A binder for the bacterial 50S ribosomal protein L30 faced a chemically mixed surface at this site. A helix bearing several polar side chains lay beside strands with exposed hydrophobic ones, and a nearby loop added a negative charge. The problem was to cover the greasy groups while leaving the polar ones with partners or access to water.

The target sequence: MSTETKENTPKAQSGSTKTPNLKITLVKSLIGSTQRQRRVAESLGLRRINQSSGHFDTPIIQGMIHKIQHLIKVEMV

The starting binder, a nanobody (VHH): QGQLVESGGGLVQPGGSLRLSCADAGDGFDYVIMAWYRQAPGKERELVARIYSGGATLYADFVKGRFTISRDNAKSTLYLQMNSLKPEDTAMYYCARSDERTYEDAYWGQGTRVTVSA

Modelled complex:
């Protein structure tokens, strides 16, 4: 019944999984990056090399990762 | 539009290896996020691995270094090298391609079956 053709993220209203499932780490300097790339990094909470932040695996976060993928490391947690 | 065709599944003994392939007949393969998902009988579909257009990768925790996702942009093909296979890896494996605007998984293949048993 609950086997839908797509990921069923919008329908999950349970509060039991409120912990972030991605760890994003800035691994390259933002020096030389565009203003847009810097704003994306800041939106992810990344300002210094080796700084990490937790995030949920959502399309919005995936888009941000995609835009600065050359500067970061991403892990499932 | 875009069509994804998985192949390379089959029956393998525990400890064995398989290489899954996913051919993408659509345009713009170089710009999209690609992923492998799997679904075992009676379970929900789960992410196995994701690869970004520039080559960065993300693996589910259960992979534990056993699988490697890669892409060949010249051939518009996504791969999953599966080593040290366990019976728990038995599932249908699906290739997914993101929408370039929304980053949702927009296209899915029909799947290829992997069975790991003695």
């Amino acid at each position: 019944m609950s086997t839908e053709t797509k990921e069923n993220t919008p329908k999950a209203q349970s509060g039991s999984t409120k912990t972030p499932n991605l760890k994003i780490t800035l691994v390259k300097s933002l020096i030389g990056s565009t203003q847009r790339q810097r704003r994306v990094a800041e939106s992810l909470g990344l300002r210094r090399i080796n700084q990490s932040s937790g995030h949920f695996d959502t399309p919005i976060i995936q888009g941000m990762i995609h835009k600065i993928q050359h500067l970061i490391k991403v892990e499932m947690v | 539009q875009g069509q994804l065709v998985e192949s390379g599944g089959g029956l393998v003994q525990p400890g064995g290896s398989l290489r899954l392939s996913c051919a993408d007949a659509g345009d713009g393969f170089d710009y999209v996020i690609m992923a492998w998902y799997r679904q075992a009988p009676g379970k929900e579909r789960e992410l196995v691995a994701r690869i970004y257009s520039g080559g960065a990768t993300l693996y589910a925790d259960f992979v534990k270094g056993r699988f490697t996702i890669s892409r060949d942009n010249a051939k518009s093909t996504l791969y999953l090298q599966m080593n040290s296979l366990k019976p728990e890896d038995t599932a249908m494996y699906y290739c997914a391609r993101s929408d370039e605007r929304t980053y949702e998984d927009a296209y899915w293949g029909q799947g290829t079956r992997v069975t790991v048993s003695a």

All structures and binding outcomes here were predicted by computer, and none was measured. Residues are numbered sequentially along each chain, without an antibody numbering scheme.

At the start, most contacts came from the nanobody's second binding loop, CDR2. Its Arg50 formed a salt bridge with target Asp57, its residues 52 to 54 met the helix, and its Leu58 lay on the strands. Binder Ile33 in CDR1, and Tyr103 and Glu104 in CDR3, also touched the helix.

## Step 1: S53G

The CDR2 replacement S53G weakened predicted binding. Binder Ser53 had rested against target His66 and hydrogen-bonded to both His66 and Gln69, whereas glycine offered only a backbone hydrogen bond to Gln69. The bond from binder Arg50 to target Gln62 also disappeared. The small hydroxyl side chain probably suited this polar stretch of helix, and the starting design remained the running best.

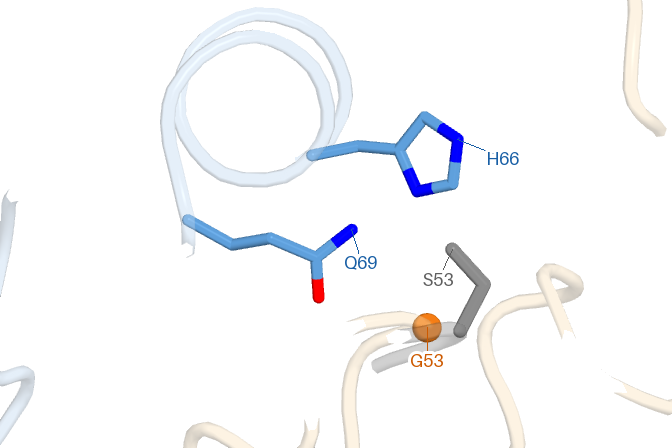
S53G beside target His66 and Gln69, with the old side chain in gray, the new residue in orange and the target's residues in blue. Each close-up shows one of several predicted models, with close polar atoms joined by dashes; the text counts only contacts that most of the models share.

## Step 2: L58Y

With L58Y in CDR2, predicted binding was far weaker. Binder Leu58 had nestled among target Leu22, Val74, Glu75 and Met76, a largely hydrophobic patch on the strands. The tyrosine variant could not be placed reliably on the target and was dropped. A longer, rigid ring with a polar tip may have fitted poorly where a compact, branched side chain had sat.

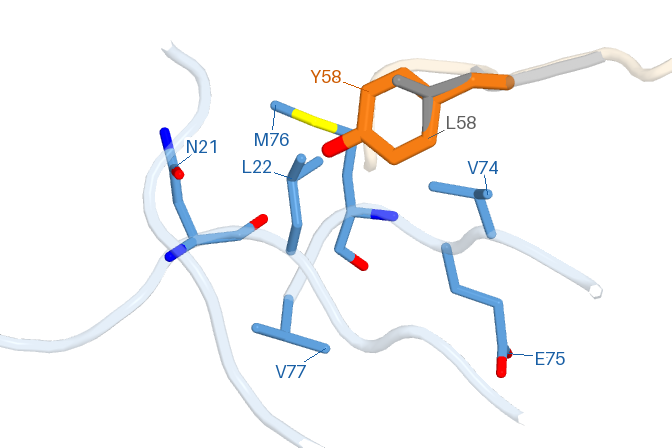
L58Y laid onto the earlier pose, near target Leu22, Val74, Glu75 and Met76.

## Step 3: A56L and T57K

Together, the CDR2 replacements A56L and T57K made predicted binding far stronger. Binder Ala56 had only grazed target Gln69, but leucine lay against Gln69, Ile72 and Val74, spanning helix and strand. Binder position 57 just brushed target Val74, whether it held threonine or lysine.

Extra hydrophobic burial by Leu56 was the likeliest explanation, although neither replacement was tested alone. The gain came even though binder Arg50 and Tyr52 lost their hydrogen bonds to target Gln62, and Tyr52 no longer leaned on it. Both replacements were carried into the new running best.

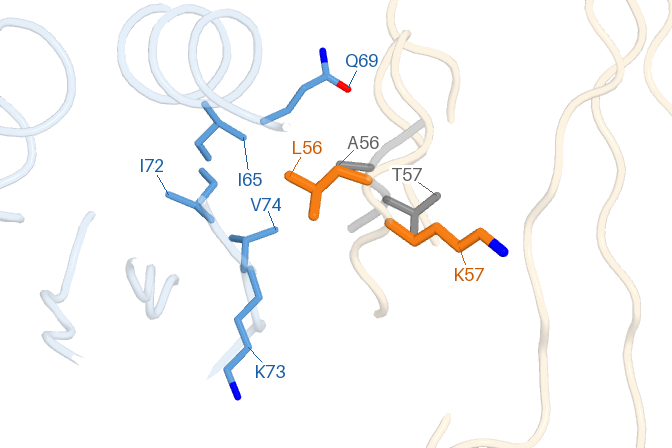
A56L and T57K, with target Ile65, Gln69, Ile72, Lys73 and Val74.

## Step 4: V32I and L58Y

Pairing V32I in CDR1 with L58Y left predicted binding much weaker than that of the new running best. Binder Val32 had made no lasting target contact, while Leu58 had covered the strand patch. No dependable arrangement of the complex emerged, and neither replacement was kept. Given step 2, suspicion fell on the tyrosine.

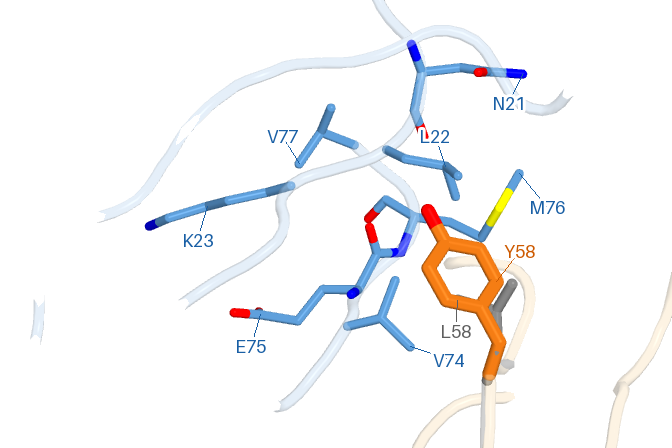
L58Y from the paired variant, overlaid on the earlier pose near target Leu22, Val74, Glu75 and Met76.

## Step 5: L58Y

L58Y alone, now on the running best with Leu56 and Lys57, again gave far weaker predicted binding. Without the leucine against target Leu22, Val74, Glu75 and Met76, the binder's placement was uncertain. The tyrosine was therefore enough to account for step 4, and the improved loop next door did not compensate for it. Leu58 stayed.

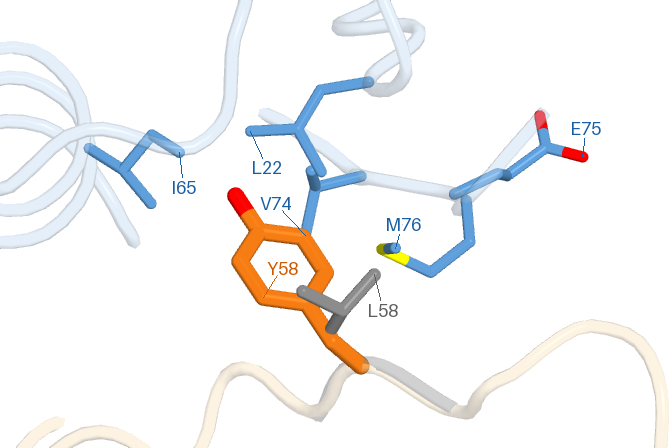
L58Y superimposed on the earlier pose, with target Leu22, Ile65, Val74, Glu75 and Met76.

## Step 6: V32I

V32I by itself left predicted binding about the same. The slightly larger isoleucine made glancing contact with target His66, where valine had no steady partner. Binder Arg50 and Tyr52 regained their hydrogen bonds to target Gln62, and Tyr52 settled against it again. Those bonds seemed to add little, perhaps because polar groups must give up bonds to water in order to pair. The replacement was not kept.

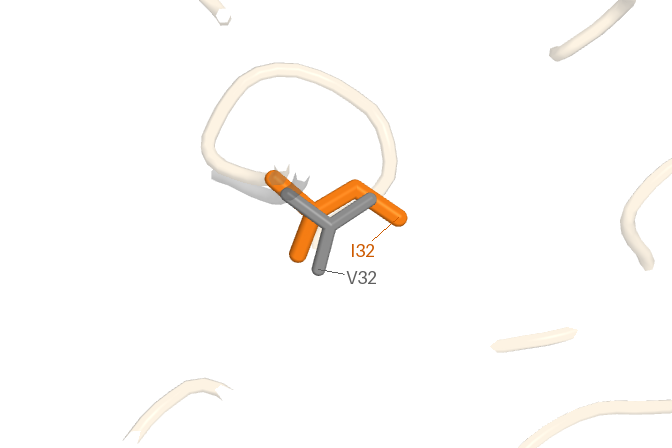
V32I, with no target residue close enough to be drawn.

## Step 7: G54Y

Predicted binding weakened sharply with G54Y in CDR2. Binder Gly54 had hydrogen-bonded through its backbone to target Gln69, and the tyrosine variant yielded no trustworthy complex. Glycine allows a close approach and backbone angles that other residues find costly, so tyrosine may have crowded the helix or distorted the loop. The running best retained Gly54.

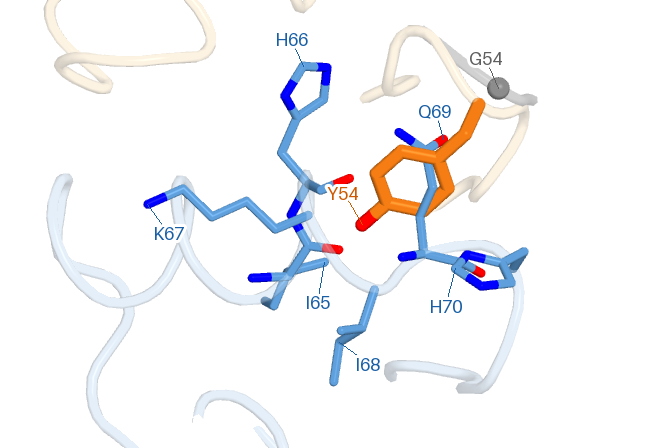
G54Y laid onto the earlier pose, beside target residues Ile65 through His70.

## Step 8: Y31T

The CDR1 replacement Y31T made no appreciable difference to predicted binding. Both tyrosine and threonine only skimmed target His66, suggesting that the aromatic ring had done little at this edge of the interface. The running best was unchanged.

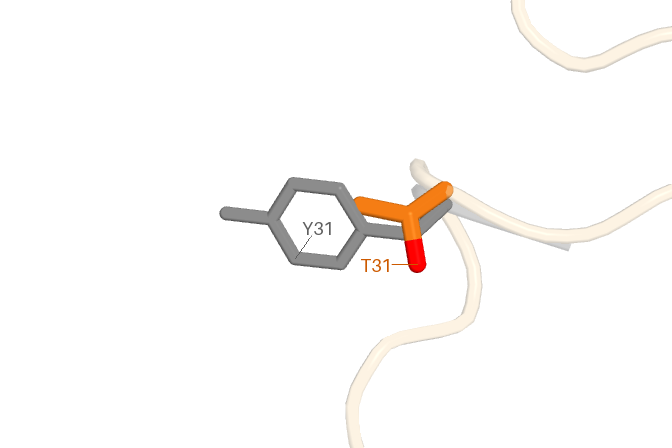
Y31T, with no target residue near enough to appear.

## Step 9: Y103L and D105A

Two CDR3 replacements, Y103L and D105A, made predicted binding far weaker. Binder Tyr103 had lain across target Pro59, Gly63 and His66, while Asp105 had no steady partner. The variant's position on the target was unresolved, and it was set aside.

A glycine in a helix leaves a shallow hollow that a flat ring can cover, and leucine may have been a poor substitute there. This step alone could not separate the two replacements, however.

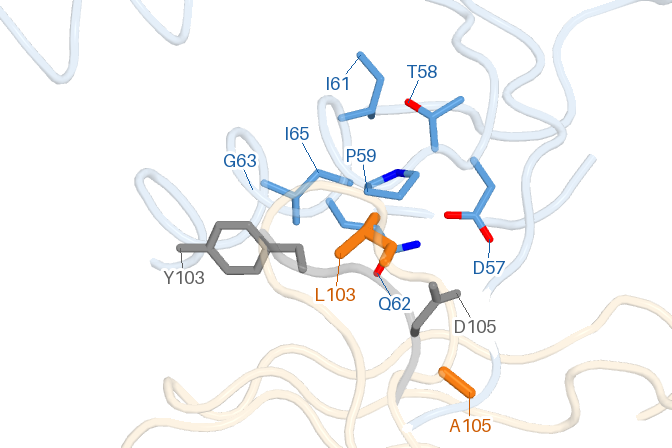
Y103L and D105A overlaid on the earlier pose, with target residues including Pro59, Gln62 and Gly63.

## Step 10: L56R

L56R in CDR2 greatly weakened predicted binding. Binder Leu56 had contacted target Gln69, Ile72 and Val74, but no reliable contacts could be assigned with arginine. Placing a long, charged side chain against isoleucine and valine would plausibly cost it water without supplying a countercharge. Leu56 was retained.

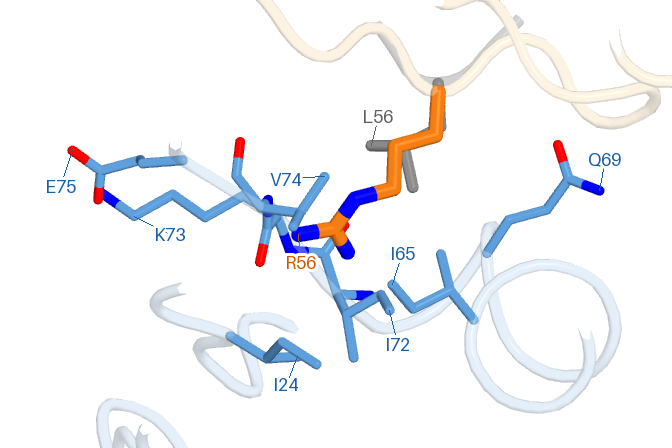
L56R superimposed on the earlier pose, with target residues including Gln69, Ile72, Lys73 and Val74.

## Step 11: L58Y and A106Q

When L58Y came with A106Q in CDR3, predicted binding was again far weaker. Binder Ala106 had no regular contact with the target, whereas Leu58 had sat on the strand patch. The binder found no convincing placement, as with L58Y alone. The glutamine did not rescue it, and its own effect remained unknown. Neither replacement went forward.

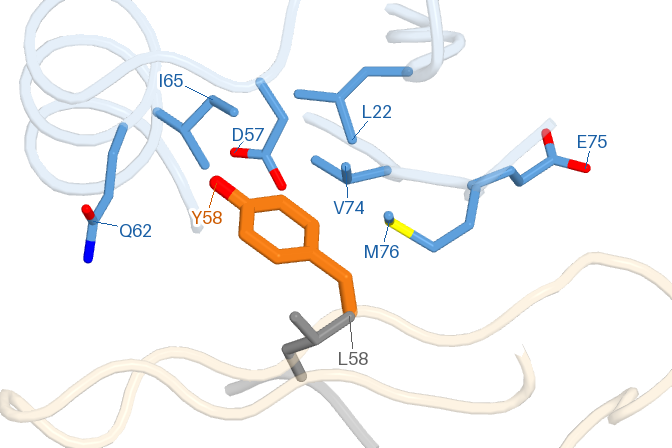
L58Y, with target residues including Leu22, Val74, Glu75 and Met76.

## Step 12: G54T and K57F

The CDR2 pair G54T and K57F produced much weaker predicted binding. Threonine lost the backbone bond that binder Gly54 had made to target Gln69, and phenylalanine lost the light touch of Lys57 on target Val74. The binder shifted, so that its Ser53 no longer rested on target His66 and its Leu58 drew away from target Leu22 and Glu75.

As in step 7, a side chain at position 54 may have disturbed the loop's fit, though K57F could have contributed. Both were discarded.

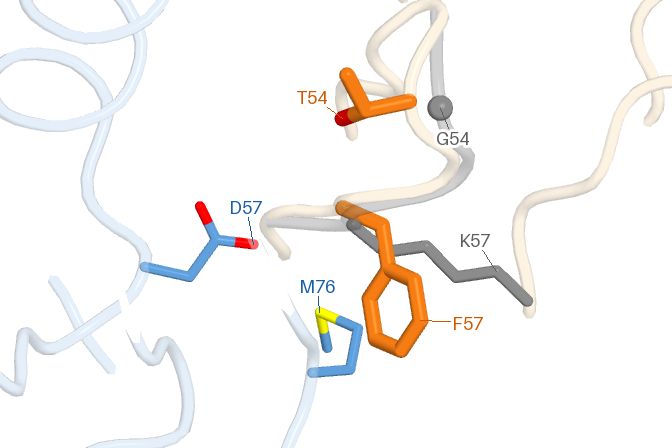
G54T and K57F, with the old binder laid onto the new pose near target Asp57 and Met76.

## Step 13: K57I and L58F

K57I with L58F also left predicted binding far weaker. Binder Lys57 had been marginal to the interface and Leu58 closely engaged with the strands, and the variant gave no credible bound structure. Phenylalanine lacks tyrosine's hydroxyl, so the result hinted that ring size or shape was the difficulty at position 58. An effect of K57I could not be excluded, and the running best stood.

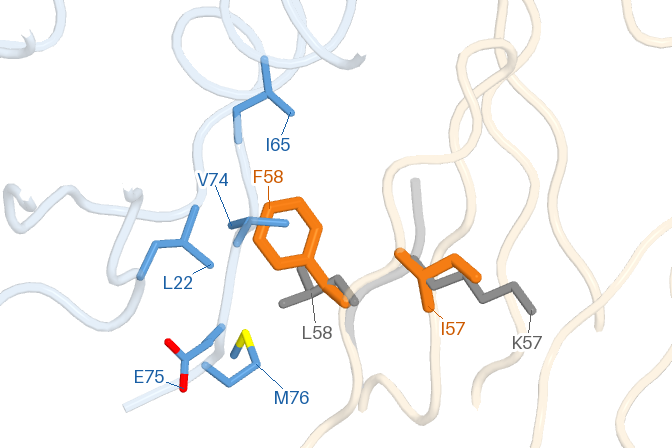
K57I and L58F laid onto the earlier pose, with target Leu22, Ile65, Val74, Glu75 and Met76.

## Step 14: I33P and Y107F

After I33P in CDR1 and Y107F in CDR3, predicted binding was essentially unchanged. Proline rested against target His66 as isoleucine had, so either nonpolar side chain appeared to serve. Binder position 107 had no steady contact before or after. Target Gln62 gained contacts with binder Tyr52 and Tyr103, including a hydrogen bond to Tyr52, again without evident benefit. Neither replacement was adopted.

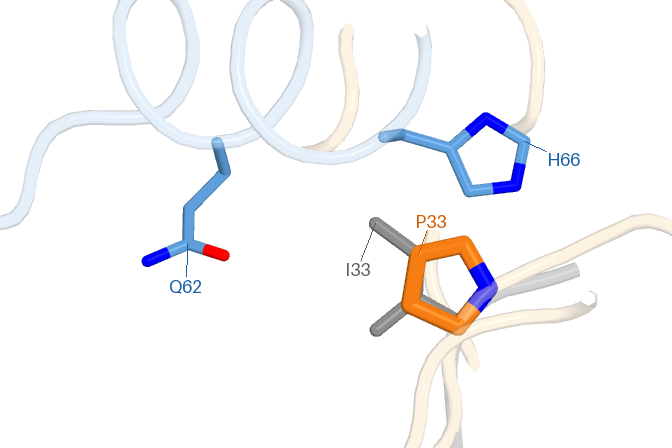
I33P beside target Gln62 and His66.

## Step 15: Y59V and Y103S

Combining Y59V in CDR2 with Y103S in CDR3 weakened predicted binding greatly. Binder position 59 only brushed target Met76 with either side chain. At position 103, the ring's coverage of target Pro59, Gly63 and His66 gave way to faint serine contacts with Pro59 and Gln62, and the binder moved. Loss of the ring was the more likely cause, although it was not isolated. The running best kept both tyrosines.

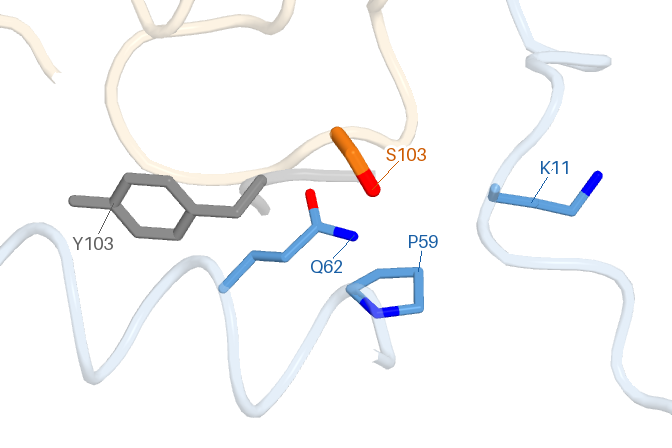
Y103S, with the old binder laid onto the new pose near target Lys11, Pro59 and Gln62.

## Step 16: S53Y and L56Y

Far weaker predicted binding followed the CDR2 replacements S53Y and L56Y. Binder Ser53 had hydrogen-bonded to target His66 and Gln69, and Leu56 had fitted against Gln69, Ile72 and Val74. Two large rings may have overcrowded this region, but the complex was too uncertain to show whether one or both were responsible. Neither was kept.

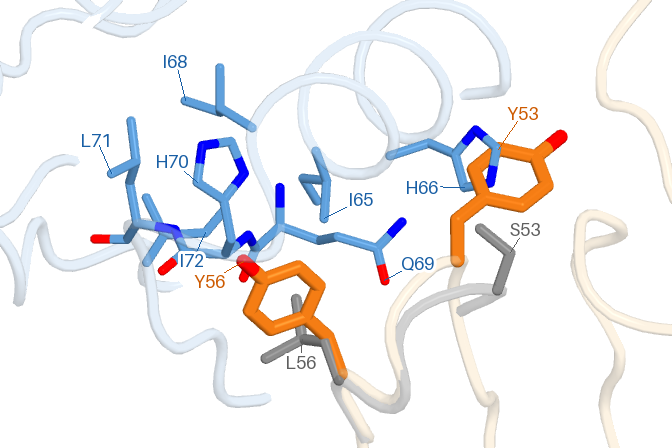
S53Y and L56Y overlaid on the earlier pose, with target residues including Ile65, His66, Gln69 and Ile72.

## Step 17: D105A

On its own, D105A in CDR3 made predicted binding stronger. Neither aspartate nor alanine held a steady contact with the target, so the contacts did not explain the gain. An indirect effect on loop shape or charge was possible. The result also pointed to Y103L as the source of the loss in step 9. D105A joined the running best.

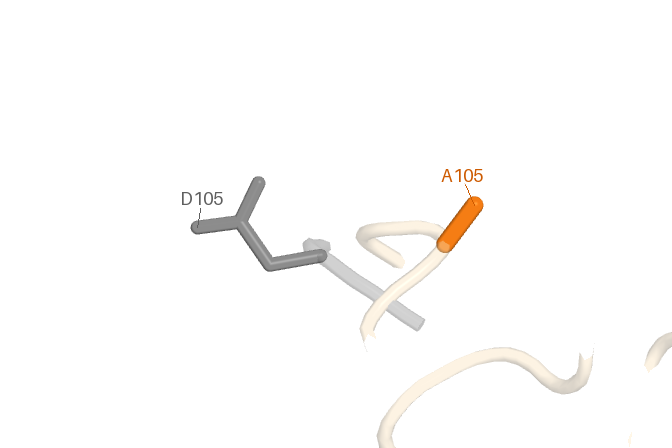
D105A, with the old binder laid onto the new pose and no target residue close enough to be drawn.

## What the predictions favored

The best design overall carried A56L, T57K and D105A. Its interface was modelled with confidence, and its predicted binding was far stronger than that of the starting nanobody.

The final sequence: QGQLVESGGGLVQPGGSLRLSCADAGDGFDYVIMAWYRQAPGKERELVARIYSGGLKLYADFVKGRFTISRDNAKSTLYLQMNSLKPEDTAMYYCARSDERTYEAAYWGQGTRVTVSA

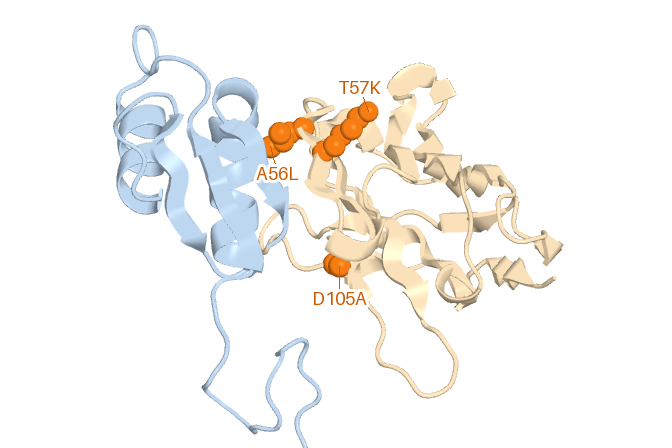
The final complex, with the target in pale blue, the binder in pale orange and the side chains that differ from the start as orange spheres.

Toward the target's strands, the predictions favored medium-sized, branched hydrophobic side chains. In the final complex, binder Leu58 covered target Leu22, Val74, Glu75 and Met76, while binder Leu56 met target Gln69 and Ile72.

Along the helix, they favored small residues near target His66 and Gln69, with a hydrogen-bonding serine at binder position 53 and glycine at 54. They also appeared to favor a broad ring at binder position 103, over target Pro59, Gly63 and His66. Binder Arg50, Tyr52 and Glu104 contributed contacts but were never replaced, so their importance went untested. Binder positions 31 to 33 and 107 tolerated the changes tried, and alanine was preferred to aspartate at 105.

The predictions argued against aromatic residues at binder position 58, arginine at 56 and removal of the side chain at 53. With less certainty where replacements came in pairs, they also disfavored added bulk at 54, tyrosines at both 53 and 56, and smaller residues at 103. Extra hydrogen bonds to target Gln62 brought no clear advantage, suggesting that a close fit mattered more here than adding polar contacts.